Designing a minibinder against a DUF493 domain-containing protein

The target is a small DUF493 domain-containing protein from Gammaproteobacteria. Its site spans several beta strands and their neighbouring loops and helices, mixing hydrophobic side chains with polar and charged ones.

Target sequence: MNSKTPPDQTCSQDGFDLIDYPCDFAFKALCRVDKSAAESASEVMRQLVLAHVPESSLIETHVNQSRTGKFESVTLTVHLTAREELEAIYRSVSASPLVVMTL

Starting minibinder, 63 residues: NNNKKKKKKSLFKLYKGIEEYIRTTFDELKEAIKKDKDKDEAIDLIIFVTEQVIEEIIEHLLQ

Computed backbone of the complex, before any changes:
Amino acid sequence: MNSKTPPDQTCSQDGFDLIDYPCDFAFKALCRVDKSAAESASEVMRQLVLAHVPESSLIETHVNQSRTGKFESVTLTVHLTAREELEAIYRSVSASPLVVMTL
Amino acid sequence: NNNKKKKKKSLFKLYKGIEEYIRTTFDELKEAIKKDKDKDEAIDLIIFVTEQVIEEIIEHLLQ
């Protein structure tokens, strides 16, 4: 149902099981920029991540803009303690209407 | 041990990037053209997606 391809049912479910926890994991969300919006895409993505992990676990946020500024990538480096956090973050981020794709 | 898991994680990210790229570029561009949407925005999106996927591939292959 999600128009973005979430990683929630990867063809290799062993990928999530093979990750050693705790770890630092970089989520990348390619987002549409809406200049009329009250919050930037990076602020929205940070809020989605912080719904699942404490603020101290959000290590870094990096933003790259497209040539015209109509799109931007938000890279969030997060300290994960369990697989459930990885899955929850991907699910929440990919469900956002701002997100074109997740990496 | 963990070295094989790190290689599998890198391959997972590569596959995810390729699959997302193919789906997004093919379906989204066709829908944008079909609906007579702003071609400049569609081109900008495709260039940006391409750059971000390539960046992920380079980061995992070349470090």

All structures and binding outcomes here come from computation, not from measurement.

At the start, the binder's second helix lies across the strands, with its L45, F48 and V49 covering target L30, F71, V100 and M101. Its lysine-rich N-terminal loop reaches toward target F16, L18 and F25. Each round mutates the running best, initially this starting design, and is compared with it.

Round 1. I47L leaves predicted affinity about the same. The isoleucine, in the second helix, only grazes target R67, and the leucine makes no lasting contact. Exchanging similar hydrophobic side chains at the rim seems to matter little, and the starting design stays.

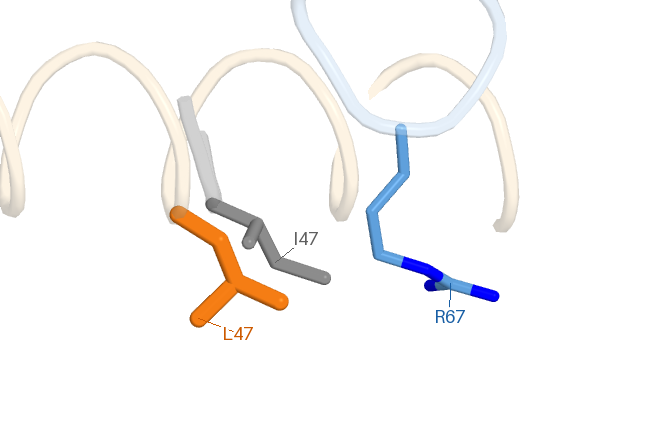
Binder mutation I47L near target R67, with the old side chain in gray, the new one in orange and the target in blue. The close-ups each come from a single predicted structure, whose polar contacts are dashed; the text goes by what most predictions agree on, which may be fewer bonds.

Round 2. K8R/D44E is predicted to improve binding and becomes the running best. In the binder's loop, K8 rests against target L18; R8 keeps that contact, hydrogen bonds to the L18 backbone and forms a salt bridge with target D20. In the second helix, E44 preserves the aspartate's hydrogen bonds to target S66 and T68, while its longer side chain also lies against target K70 and F71. Either mutation, or both, could be responsible.

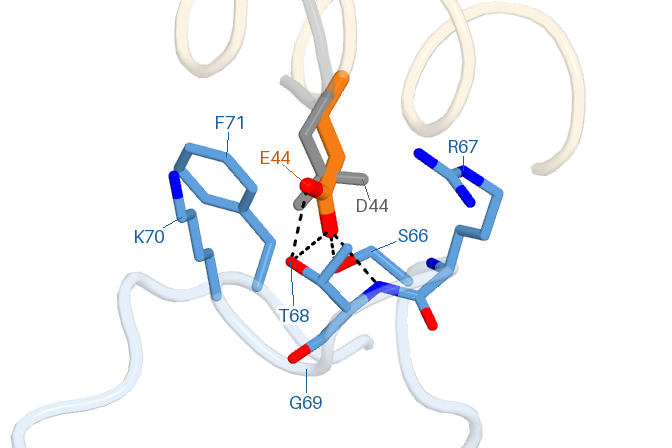
Binder mutation D44E beside the target segment from S66 to F71.

Round 3. V49D/E56R performs about as well in silico as the running best and is not kept. In the second helix, V49 covers target L30 and M101, whereas D49 meets target K28 and L103 and hydrogen bonds to target S73. R56 loses the glutamate's salt bridge to target K28. The binder docks differently, so the tie does not show that the original arrangement tolerates these charges.

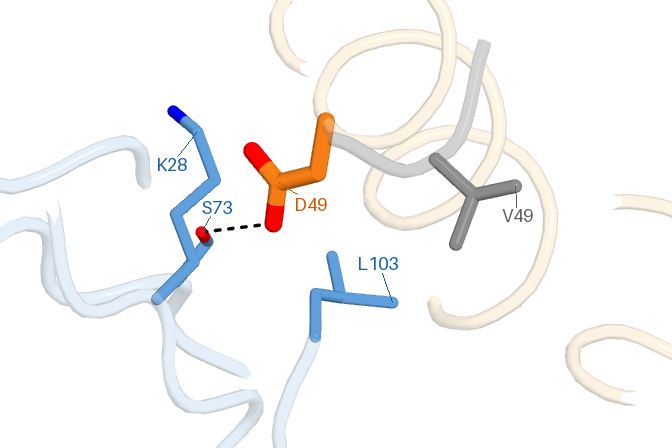
V49D with target K28, S73 and L103, the old binder overlaid on the new pose.

Round 4. L14I has no appreciable effect on predicted binding. Neither side chain at this loop position holds a contact with the target in the current pose, and leucine stays.

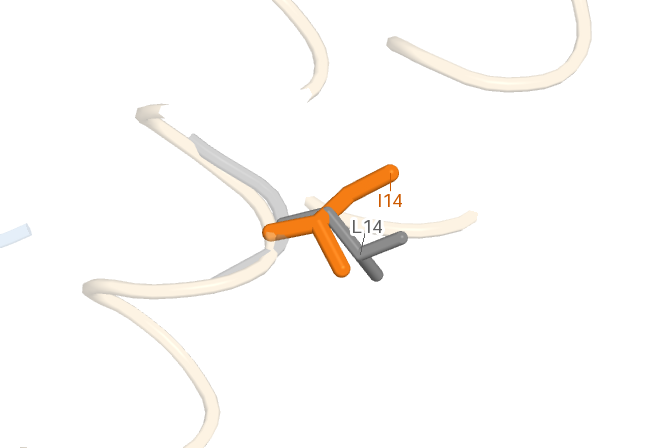
Binder mutation L14I, with no target residue near enough to draw.

Round 5. With E28Q, predicted affinity increases, giving a new running best. This first-helix residue trades a salt bridge with target R32 for packing against target M101, and the binder shifts. Binder R8 leaves target L18 and pairs with target E60, while binder K9 meets target C23 and forms a backbone-to-backbone hydrogen bond with target D24. Removing the charge may free the binder to settle where its loop can pair with a target strand.

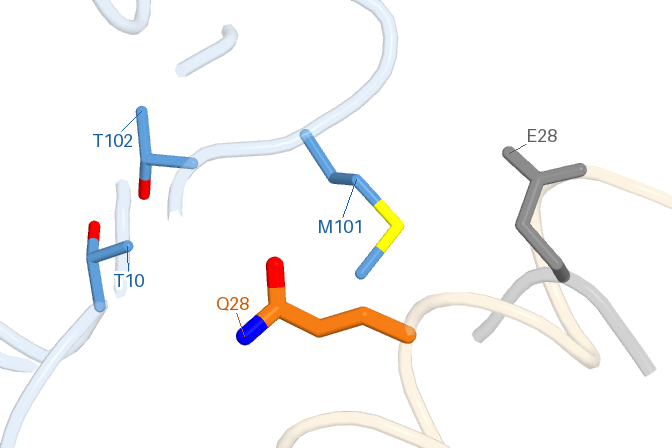
E28Q with target M101 and T102, the old binder overlaid on the new pose.

Round 6. K7R/L45I is predicted to impair binding and is dropped. Loop residue K7 only brushes target D24, and R7 finds no stable partner. Binder L45 fits against target L30, F71 and V100, but I45 retains only F71. The binder shifts, losing the R8 salt bridge and the K9 contacts just gained. Isoleucine branches closer to the backbone and may fit this patch less well, though K7R could also contribute.

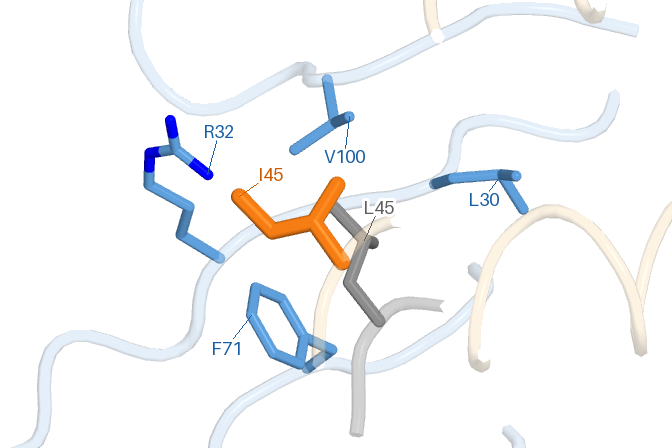
Binder mutation L45I among target L30, R32, F71 and V100.

Round 7. The K13N/Q52E variant is expected to be a stronger binder, and both mutations carry forward. Loop position 13 skims target L18 and I19 before and after. In the second helix, E52 keeps the glutamine's contacts with target S73 and L103, adding a salt bridge to target K28 and a hydrogen bond to target N64. Binder E56 gives up that lysine, and binder Q28 gains a hydrogen bond to the backbone of target T102. The new charge pair is a plausible cause, but neither mutation is tested alone.

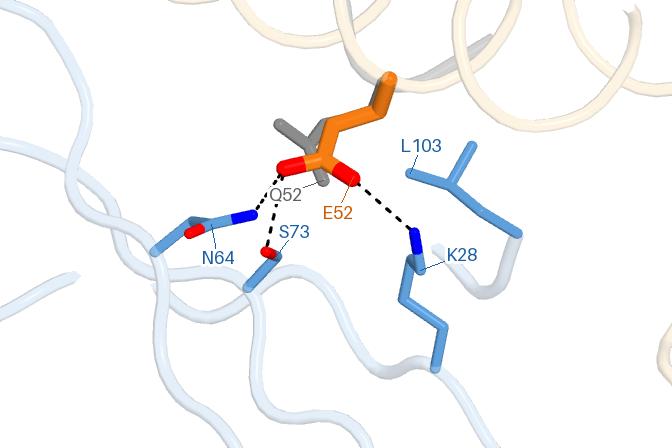
Binder mutation Q52E with target K28, N64, S73 and L103.

Round 8. Predicted affinity holds roughly steady with E41V/E44D, so the running best stands. In the second helix, V41 still touches target K70 and F71 but cannot make the glutamate's salt bridge to target R32. The shorter D44 loses target K70 and F71 while keeping hydrogen bonds to target S66 and T68. The lost salt bridges may be worth little, as is common where water competes for surface charges.

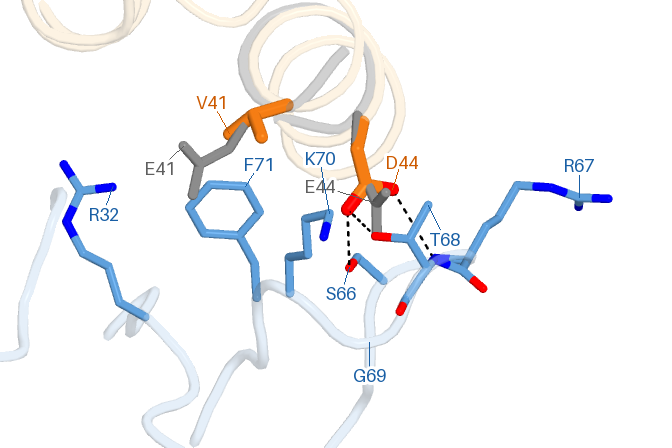
Binder mutations E41V/E44D with target R32 and S66 through F71.

Round 9. Y15L outperforms the running best in silico and replaces it. Tyrosine and leucine both make only glancing contact with target L18 from the binder's loop, so local contacts do not explain the gain. Elsewhere, binder R8 now lies against target D24 and binder T25 against target L103, while some other packing is lost. The effect may be indirect.

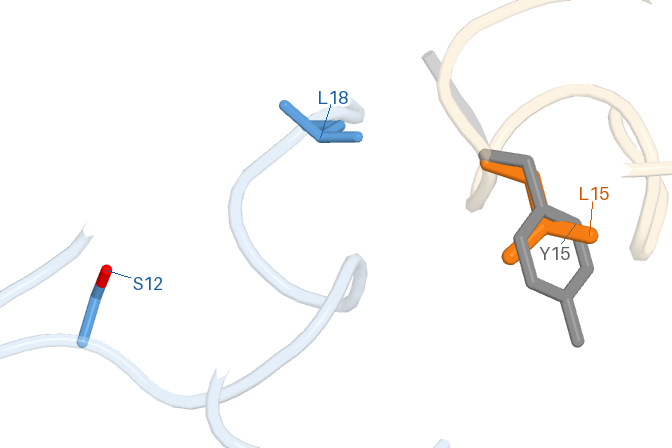
Binder mutation Y15L near target S12 and L18.

Round 10. N13K/Q28M is predicted to diminish binding sharply and is discarded. Unlike the loosely placed asparagine, K13 presses against target F25 and hydrogen bonds to the backbone of target A26 and L103. M28, which has no side-chain amide, loses the glutamine's hold on target M101 and T102. The binder shifts, and its R8 leaves target D24, A26 and E60. The lysine's new contacts apparently cannot offset these losses, although the two mutations' effects cannot be separated.

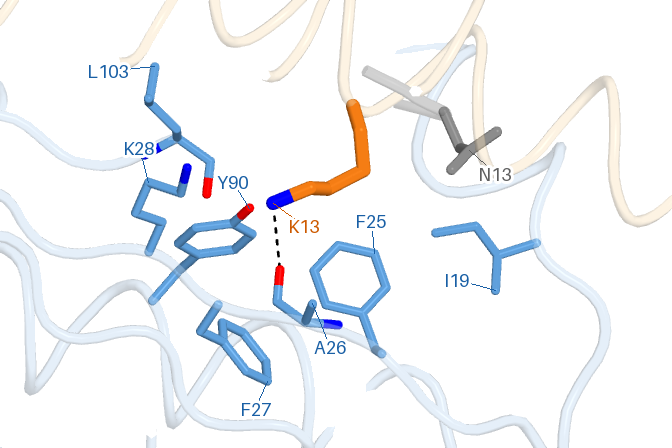
Binder mutation N13K with target I19, F25, A26 and L103.

Round 11. R8K underperforms in silico, so arginine stays. R8 lies against target D24 and A26, forms a salt bridge with target E60 and hydrogen bonds to target T77; lysine merely skims the first two. Since both residues are positive, this single mutation suggests that arginine's reach and broad guanidinium group matter beyond charge.

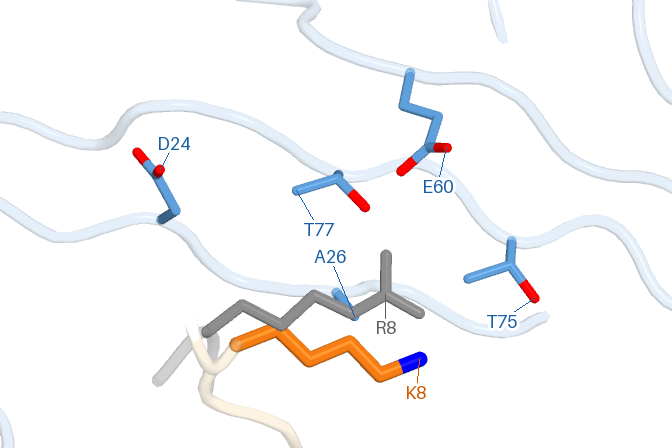
Binder mutation R8K with target D24, A26, E60 and T77.

Round 12. L11F/L45A is expected to make a much weaker binder and is set aside. Loop residue L11 rests on target L103, whereas the bulkier F11 finds no consistent contact. A45 touches target F71 but no longer reaches target L30 or V100. Again the binder shifts, and its R8 parts from target E60. An underfilled hydrophobic patch would agree with round 6, though the loop mutation may share the cost.

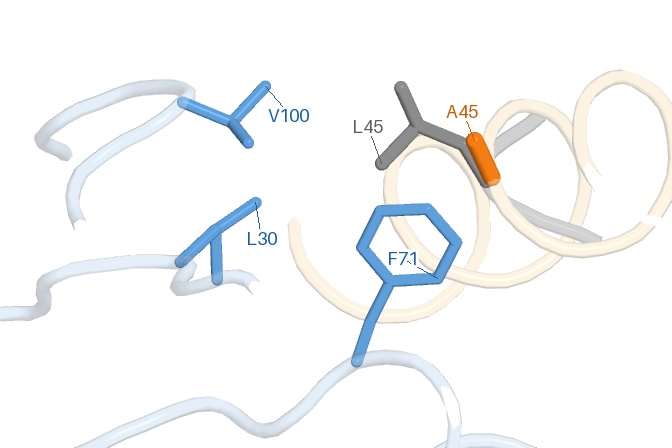
Binder mutation L45A with target L30, F71 and V100.

Round 13. I43A makes little difference to predicted binding and is not adopted. Although it sits in the second helix, neither side chain engages the target. Neighbouring residues in a helix point in different directions, which probably explains why trimming is tolerated so close to the interface.

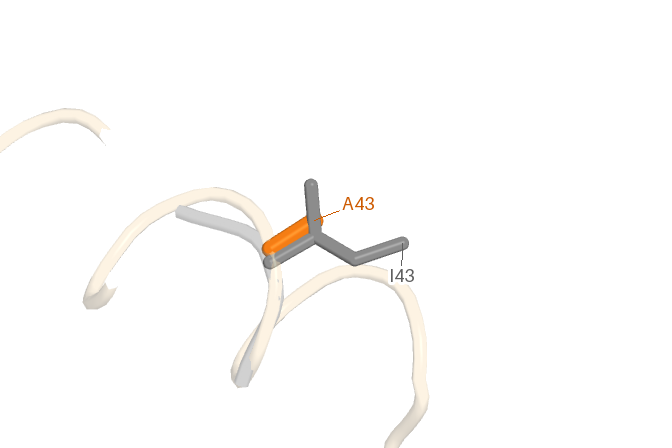
Binder mutation I43A, with no target residue close enough to show.

Round 14. Predicted affinity decreases steeply with K6F/L45E, and neither mutation is kept. In the loop, F6 replaces the lysine's hydrogen bond to the backbone of target P22 with packing against target D24 and T77. E45 gains a salt bridge to target R32 and still touches target F71 and V100, but loses target L30. The binder moves, separating its R8 from target E60. A carboxylate on a hydrophobic patch is probably costly, and F6 may also compete for the surface that binder R8 occupies.

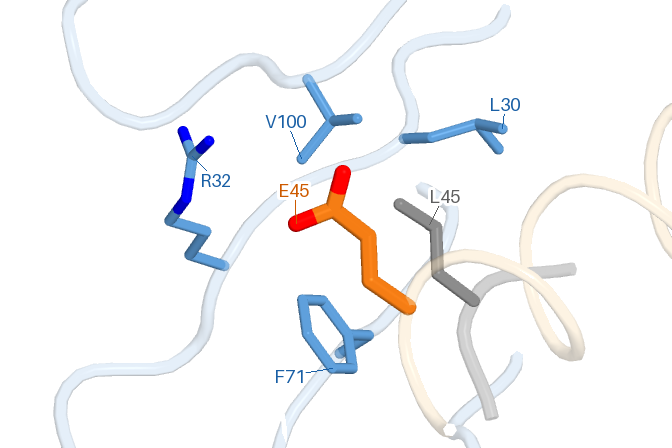
Binder mutation L45E with target L30, R32, F71 and V100.

Round 15. L14I, tried on the current running best, leaves predicted binding essentially unchanged. Unlike in round 4, binder L14 now nestles among target G15, F16, I19, F25, L86 and Y90. Isoleucine loses L86 and Y90 but keeps the rest, suggesting that this hydrophobic pocket accepts either shape. Leucine is retained.

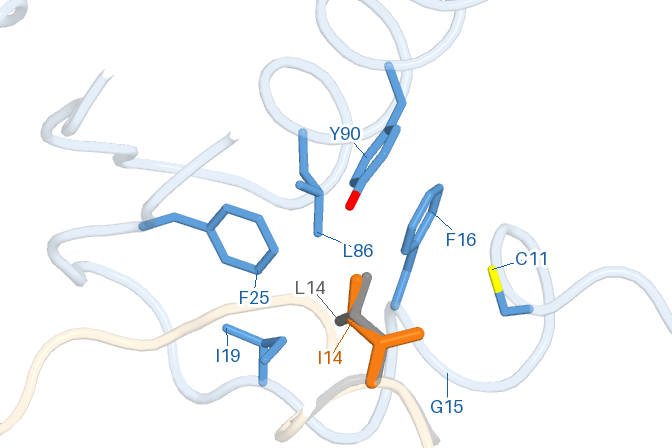
Binder mutation L14I among target G15, F16, I19, F25, L86 and Y90.

Round 16. L11N/L29F is predicted to impair binding severely and is not carried forward. The polar N11 only brushes target F25, Y90 and L103, where leucine sits against L103. In the first helix, F29 loses the leucine's faint contact with target M101. Binder R8 also loses target D24 and T77. Together with round 12, this hints that position 11 prefers leucine, but both tests include a second mutation.

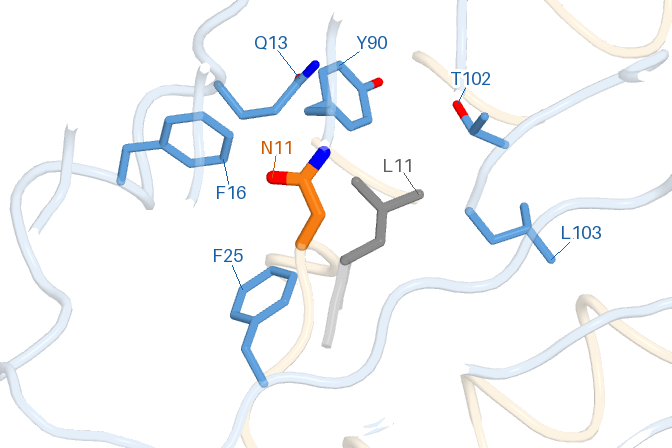
Binder mutation L11N with target F25, Y90 and L103.

Round 17. R8K/V49L greatly underperforms in silico, leaving the running best in place. K8 holds none of the arginine's contacts with target D24, A26, E60 and T77. The larger L49 adds target L30 to the valine's contact with target M101, but the binder shifts. Its K9 loses backbone pairing with target D24 and A26, and its K7 pairs with D24 instead. The drop exceeds that of R8K alone, suggesting that extra bulk at position 49 adds to the harm in this combination.

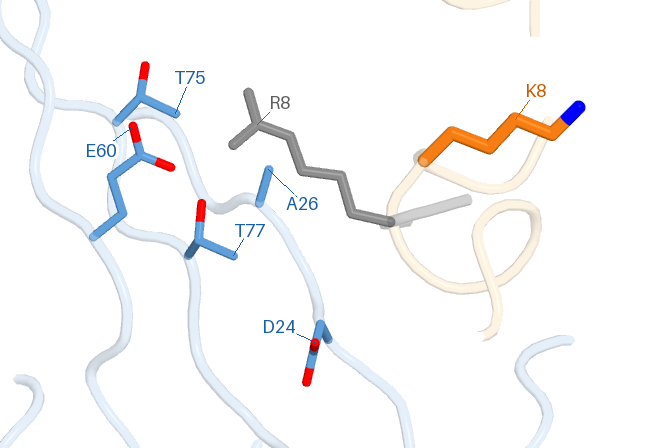
Binder mutation R8K beside target D24, A26, E60, T75 and T77.

The overall best is the design from round 9, carrying K8R/K13N/Y15L/E28Q/D44E/Q52E. It is expected to be a much stronger binder than the starting design, and its interface is modelled with confidence.

Final sequence: NNNKKKKRKSLFNLLKGIEEYIRTTFDQLKEAIKKDKDKDEAIELIIFVTEEVIEEIIEHLLQ

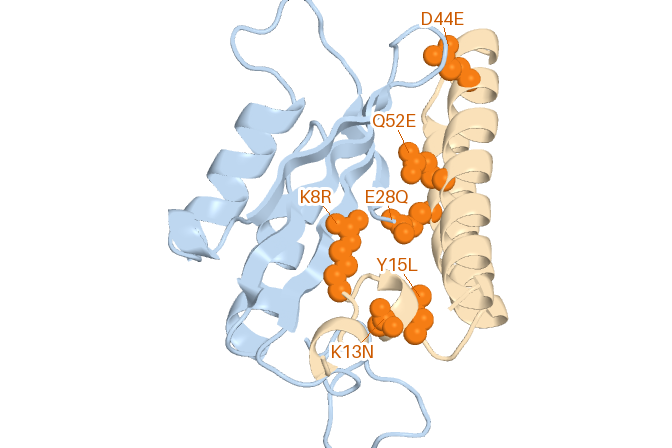
The final complex, with the target in pale blue, the binder in pale orange and side chains that differ from the start as orange spheres.

The predictions favor a binder that holds this target with both a loop and a helix. In the loop, they favor arginine over lysine at position 8, facing target E60 and T77, while the backbone of binder K9 pairs with target D24 and A26. Leucine at binder position 11 covers target L103, and leucine or isoleucine at 14 suits the pocket around target F16 and F25. Leucine is preferred to tyrosine at 15, for reasons the contacts leave unclear.

In the helices, the favored design has a neutral amide at position 28 beside target M101 and T102, an acid at 44 accepting hydrogen bonds from target S66 and T68, and glutamate at 52 opposite target K28. Binder L45 and F48 supply hydrophobic cover for target L30 and F71, although F48 is never varied.

The predictions argue against making binder position 45 small, beta-branched or acidic, replacing leucine at 11 with an aromatic or polar residue, or enlarging 49, though all of this evidence comes from paired mutations. Above all, they disfavor changes that pull binder R8 and its loop out of place on the target's strands, even when new contacts appear elsewhere.